A leucine on one of the target's helices sits at the center of this site, surrounded by side chains from a nanobody (VHH). The target is a His/Gly/Thr/Pro-type tRNA ligase C-terminal domain-containing protein from Gammaproteobacteria. All structures and binding effects described here come from computation, not experiment.

Target sequence: MLPEWIHPLPVAIATVDESVINYADTLVDLLRLADLHVLTDHSNSSVARKIKRFHQMKIPNILLVGEQEMKTHQVALRRGKSVTTIEKTKLVEQLLAYRNV

Starting binder: EVQLVESGGGLVQPGGSLRLSCAASGVTSSNYIMGWFRQAPGKGREFVATHLSGGLGGRTNYADSVKGRFTISRDNAGNSVYLQMNSLRAEDTAVYYCLFFVLGDSPGDDFVKYWGQGTQVTVSS

Numbering runs sequentially along each chain, without an antibody scheme. The central leucine is target L33, contacted by binder I33, F37, T50, L99 and F101. Each round makes replacements in the incumbent, the best design so far, and compares the variant with it.

## Round 1: I33L and R59Y

Problem: Binder I33 in CDR1 rests on target L33, while R59 in CDR2 touches target L96 near the like-charged R99. Could I33L with R59Y boost predicted affinity?

Solution: No, it likely reduces binding. The new leucine moves to target A34, and the tyrosine to target E93 and A97. Leaving the two target leucines may cost more than removing the charge repulsion gains.

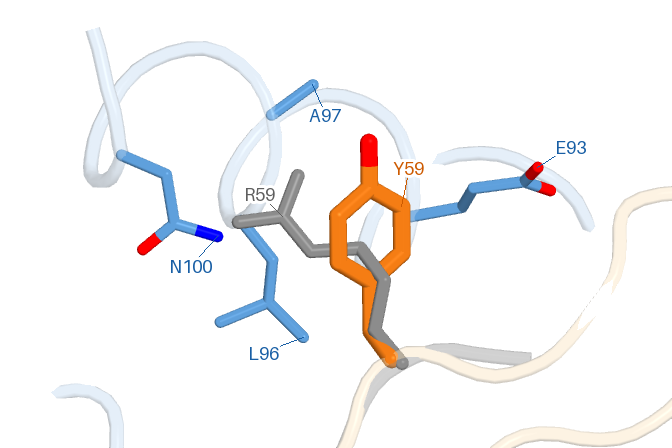
R59Y near target E93, L96 and A97, with the old binder laid onto the new pose (old side chain gray, new orange, target residues blue). Only one of the repeated predictions is pictured each time, with dashes for its possible hydrogen bonds; some don't hold up in repeat predictions, and the text doesn't count them.

## Round 2: L52S and G108S

Problem: L52 in CDR2 lies against target A34, and G108 in CDR3 grazes target H73. Is the binder predicted to bind better with L52S and G108S?

Solution: No, far worse, and no reliable pose emerges. Serine may be too small and polar to replace the leucine's hydrophobic contact.

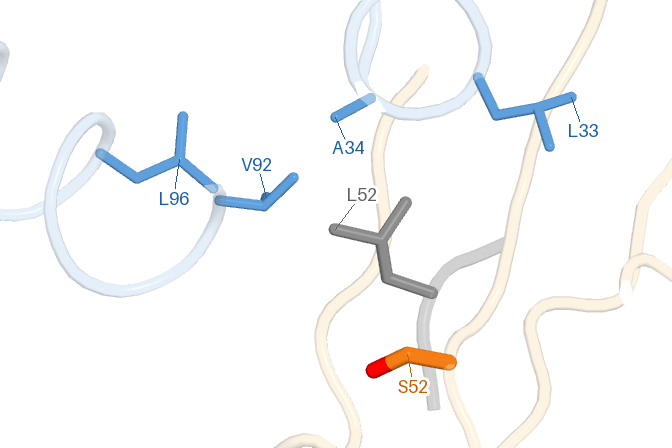
L52S beside target L33, A34, V92 and L96.

## Round 3: F101R and P107Y

Problem: In CDR3, F101 covers target D29, L30 and L33, while P107 brushes target H73 and E87 to T89. Claim: the F101R, P107Y variant is a better predicted binder than the incumbent. Agree or disagree?

Solution: Disagree; it is predicted to bind far worse, with no dependable placement. Arginine probably suits the leucine surface poorly, and losing proline may loosen the loop.

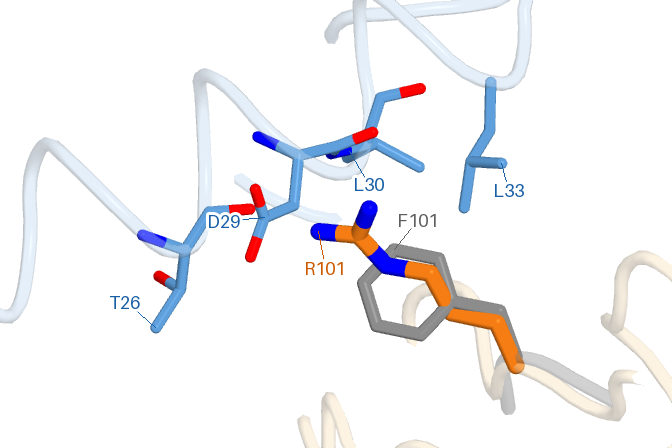
F101R near target D29, L30 and L33, with the variant laid onto the earlier pose.

## Round 4: T50V and F101D

Problem: T50 in CDR2 touches target L33 and hydrogen-bonds to its backbone, which F101 also lies near. Do T50V and F101D improve predicted binding?

Solution: No, they make it much worse, leaving the pose uncertain. Valine lacks threonine's hydroxyl, and aspartate would bring negative charge near target D29; either could be responsible.

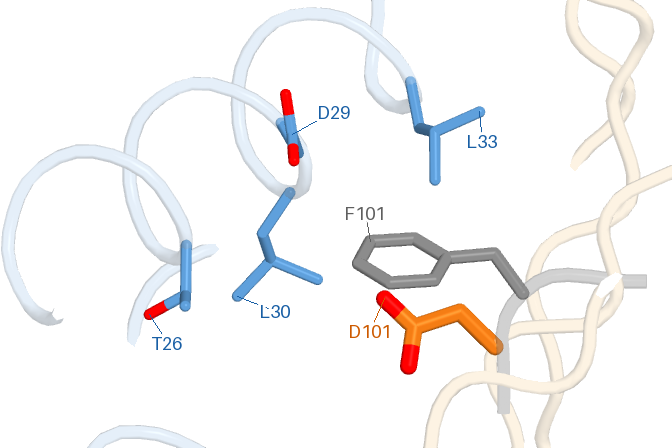
F101D beside target D29, L30 and L33.

## Round 5: L52G and F111Y

Problem: L52 contacts target A34, and F111 in CDR3 leans on target L30, K88 and T89. Could L52G with F111Y raise the expected affinity?

Solution: No, it likely lowers it sharply, and no convincing complex forms. Glycine removes the side chain at 52, while tyrosine's added hydroxyl may crowd position 111.

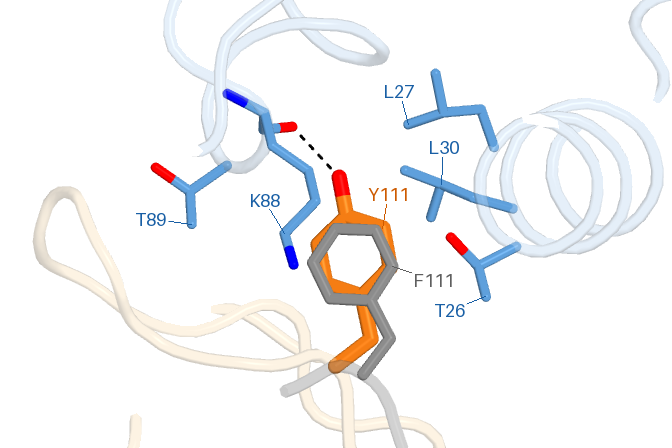
F111Y among target L30, K88 and T89.

## Round 6: I33F and R59G

Problem: Binder I33 meets target L33, and R59 meets target L96. Does the modelled binder hold the target better with I33F and R59G?

Solution: No, far worse, without a trustworthy pose. A ring may not fit beside the central leucine, and glycine has no side chain to reach target L96.

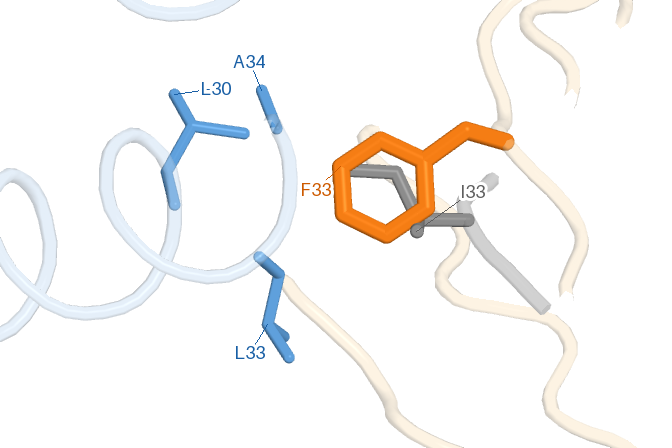
I33F near target L30, L33 and A34.

## Round 7: L56E and G104D

Problem: L56 in CDR2 has no stable target contact, and G104 in CDR3 only skims target T89. Claim: the L56E, G104D variant is predicted to outperform the incumbent. Agree or disagree?

Solution: Disagree; predicted binding is far worse, and the pose is unresolved. The slight original contacts do not explain this, though repulsion from target E93 is possible.

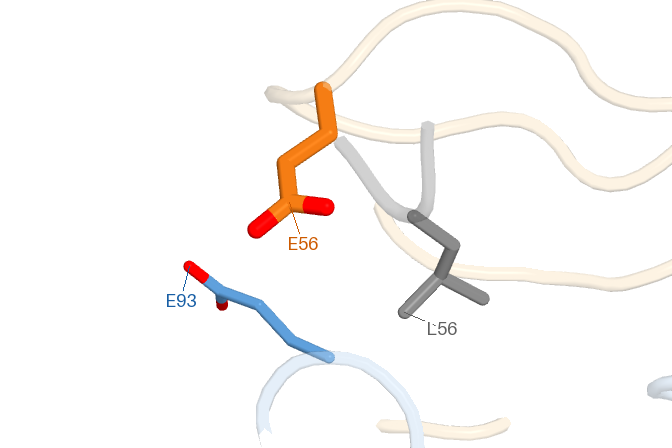
L56E near target E93, with the variant laid onto the earlier pose.

## Round 8: L52M and F101Y

Problem: L52 sits on target A34, and F101 on target D29, L30 and L33. Do L52M and F101Y improve computed binding?

Solution: No, they make it worse. Methionine keeps target A34 and adds V92 and L96, while tyrosine retains the phenylalanine's partners. The contacts do not account for the drop; a flexible methionine or a partly buried hydroxyl might.

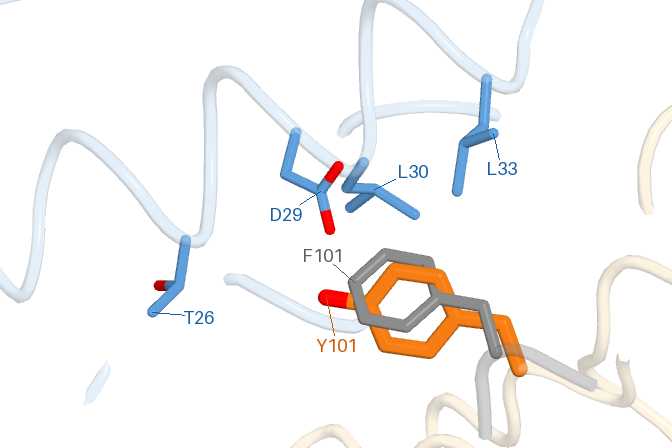
F101Y against target D29, L30 and L33.

## Round 9: R59Y and P107R

Problem: R59 touches target L96, and P107 lies loosely by target H73, E87, K88 and T89. Could R59Y with P107R strengthen predicted binding?

Solution: No, it likely weakens it greatly, with no credible pose. R59Y still allowed a pose in round 1, which casts suspicion on P107R, perhaps through repulsion from target K88.

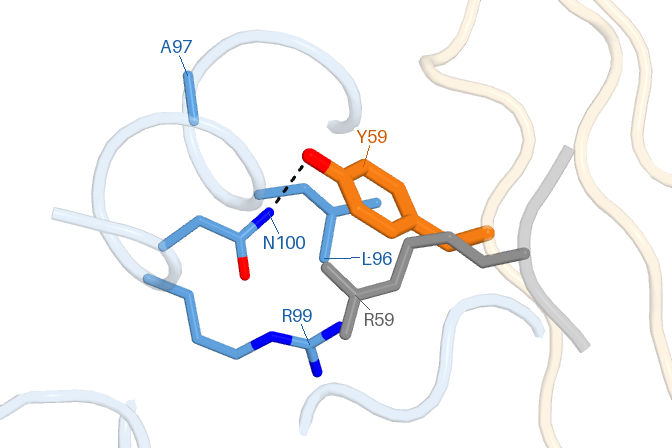
R59Y near target L96, A97 and R99.

## Round 10: G104L and F111M

Problem: G104 grazes target T89, and F111 rests on target L30, K88 and T89. Is the binder expected to bind better with G104L and F111M?

Solution: No, about the same, so the starting design remains the incumbent. Methionine reaches target Y23, T26, L27 and K88. Binder L104 gains a backbone hydrogen bond to target K88 as binder D109 loses one, so gains and losses may cancel.

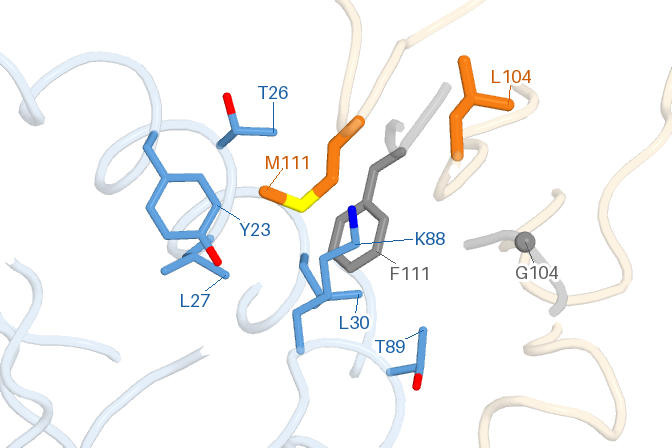
F111M and G104L near target Y23, T26, L27, K88 and T89.

## Round 11: G108S and F111S

Problem: G108 brushes target H73, while the F111 ring contacts target L30, K88 and T89. Claim: the G108S, F111S variant is a better predicted binder. Agree or disagree?

Solution: Agree, it is predicted to bind far better, and both replacements enter the incumbent. S111 touches target T26, while S108 has no lasting contact. The pose shifts: binder L52 gains target V92, L56 gains T89, and N61 gains A34. Binder R59 also leaves the vicinity of target R99. Removing the ring may let the binder settle more snugly, although neither replacement is tested alone.

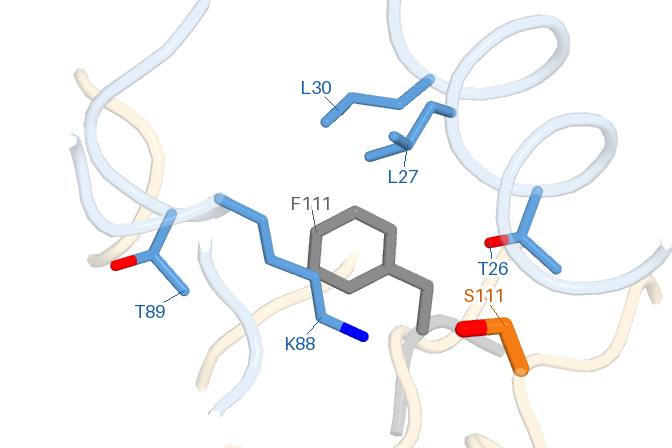
F111S near target T26, L30, K88 and T89.

## Round 12: R59Q and S111G

Problem: R59 lies on target L96, and S111 on target T26. Do R59Q and S111G improve predicted binding?

Solution: Yes, and both are carried forward. Glutamine keeps target L96 without a positive charge, and glycine hardly meets T26. CDR3 trades contacts: binder D110 forms a salt bridge with target K88, L103 gains T89 and D105 gains H73, while S106 and D109 lose hydrogen bonds to H73 and T26. Glycine's flexibility may permit this rearrangement.

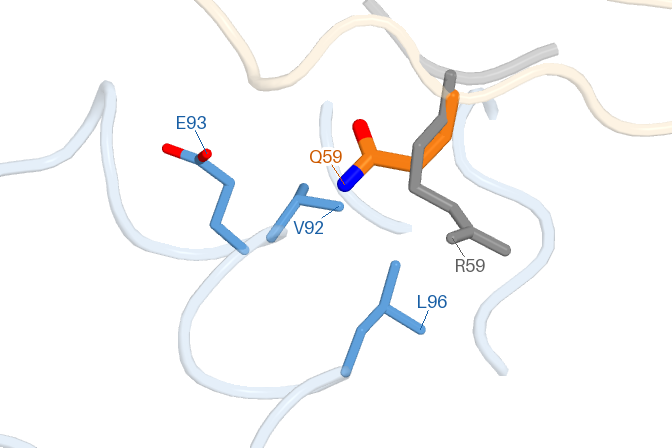
R59Q beside target V92, E93 and L96.

## Round 13: Q59R and K113A

Problem: Q59 contacts target L96, and K113 in CDR3 forms a salt bridge with target D29. Could Q59R with K113A boost computed affinity?

Solution: No, it likely cuts it severely, and the binder finds no clear pose. Earlier incumbents tolerate R59, so the lost salt bridge is the stronger suspect.

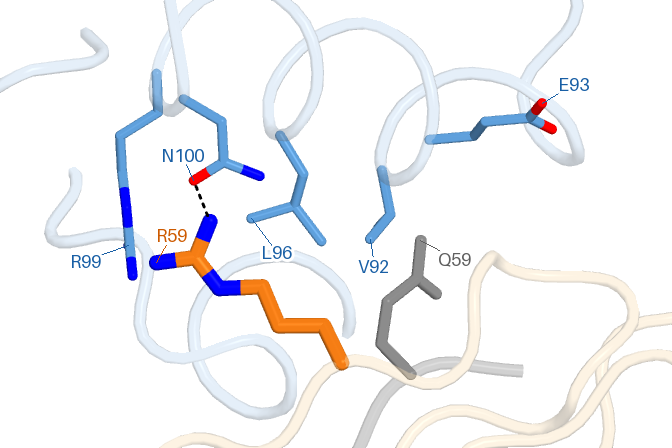
Q59R near target E93, L96 and R99.

## Round 14: L52W and L56Y

Problem: L52 now touches target A34 and V92, and L56 touches target T89. Is binding predicted to be better with L52W and L56Y?

Solution: No, far worse. Tryptophan contacts target L30 and V92 but loses A34, while tyrosine keeps T89. Binder N31, Q59 and N61 lose their respective holds on target T89, L96 and D35, suggesting that the larger rings disturb the surrounding fit.

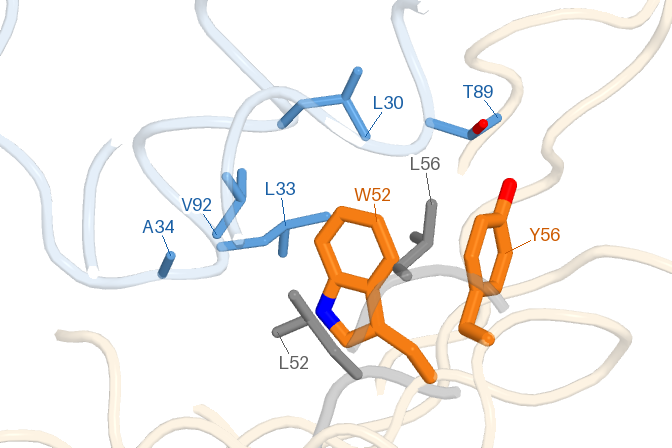
L52W and L56Y near target L30, A34, T89 and V92.

## Round 15: G111F and K113S

Problem: G111 skims target T26, and K113 pairs with target D29. Claim: the G111F, K113S variant beats the incumbent in predicted binding. Agree or disagree?

Solution: Disagree; it is expected to bind far worse. The ring contacts target T26, L30 and K88, but serine loses D29. The pose shifts, taking binder L52 off target V92 and L56 off T89. This reverses gains from round 11, consistent with bulk at 111 obstructing that fit, though the missing salt bridge may matter as much.

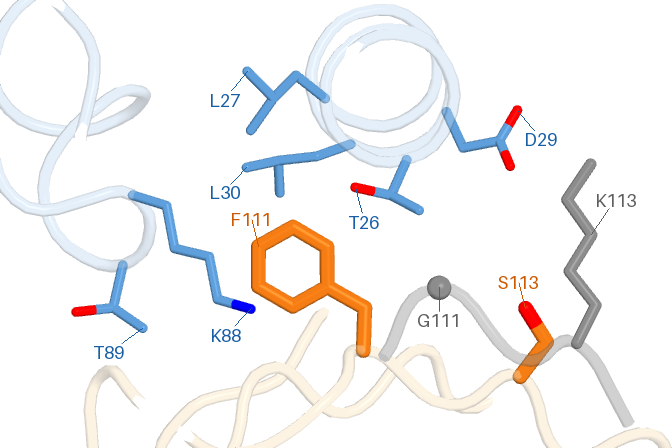
G111F and K113S near target T26, D29, L30 and K88.

## Round 16: I33V and T50I

Problem: Binder I33 and T50 both press on target L33, and T50 hydrogen-bonds to its backbone. Do I33V and T50I improve modelled binding?

Solution: No, they make it far worse, with no reliable pose. Isoleucine cannot supply threonine's side-chain hydrogen bond, and the shorter valine may leave a gap.

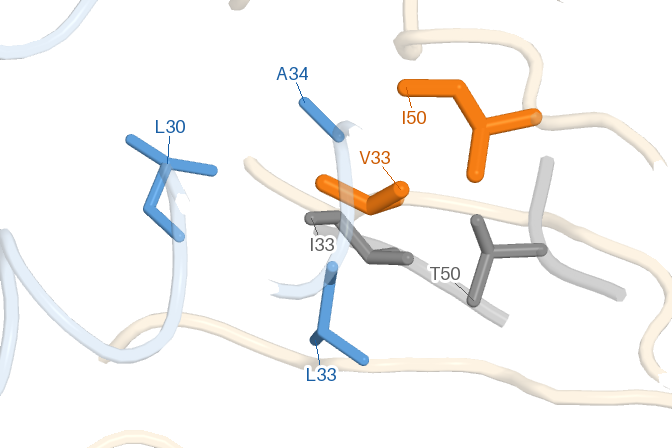
T50I and I33V around target L30, L33 and A34.

## Round 17: Q59G and F101L

Problem: Q59 rests on target L96, and F101 spans target D29, L30 and L33. Could Q59G with F101L increase predicted affinity?

Solution: No, it likely falls steeply, and the pose becomes uncertain. Leucine is hydrophobic but may cover less than the flat ring, while glycine gives up the side chain that reaches target L96.

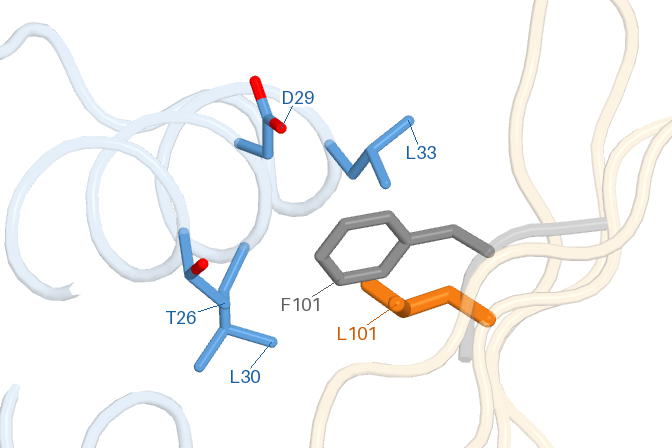
F101L beside target D29, L30 and L33.

## What the predictions favor

The best design is the round 12 variant, carrying R59Q, G108S and F111G relative to the start. It is predicted to bind far better than the starting design, with a confidently modelled interface.

Final binder: EVQLVESGGGLVQPGGSLRLSCAASGVTSSNYIMGWFRQAPGKGREFVATHLSGGLGGQTNYADSVKGRFTISRDNAGNSVYLQMNSLRAEDTAVYYCLFFVLGDSPSDDGVKYWGQGTQVTVSS

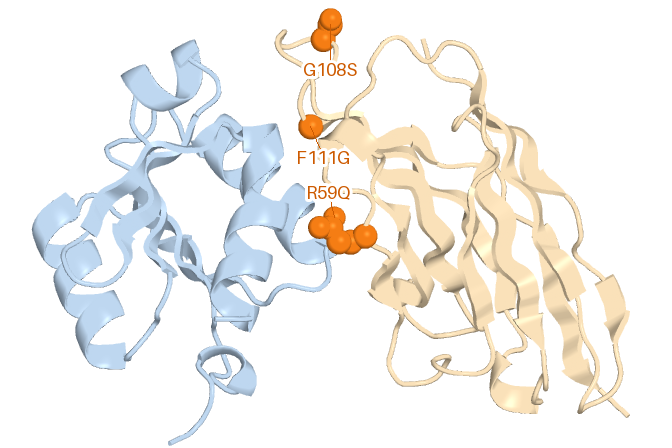
The whole final complex, with the target pale blue, the binder pale orange and side chains that differ from the start as orange spheres.

Because replacements come in pairs, the lesson for any one position is an inference. The predictions favor a close hydrophobic fit around target L30 and L33, supplied by binder I33, F37, L99, F101 and L103, with T50 hydrogen-bonding to the target backbone. Medium-sized leucines at binder 52 and 56 suit target A34, V92 and T89, and a neutral glutamine at 59 suits target L96.

Around this core, the predictions favor complementary charges: binder K113 against target D29, and binder D105 and D110 against target K88. Position 111 does best with serine or glycine, apparently leaving CDR3 room to settle.

The changes to avoid are those seen only in variants with weaker predicted binding: replacing I33, F101 or P107, removing the T50 hydroxyl or the K113 charge, shrinking or enlarging L52, and putting glycine or tyrosine at 59. A ring at 111 also appears less favorable than a small residue, even though it touches more of the target.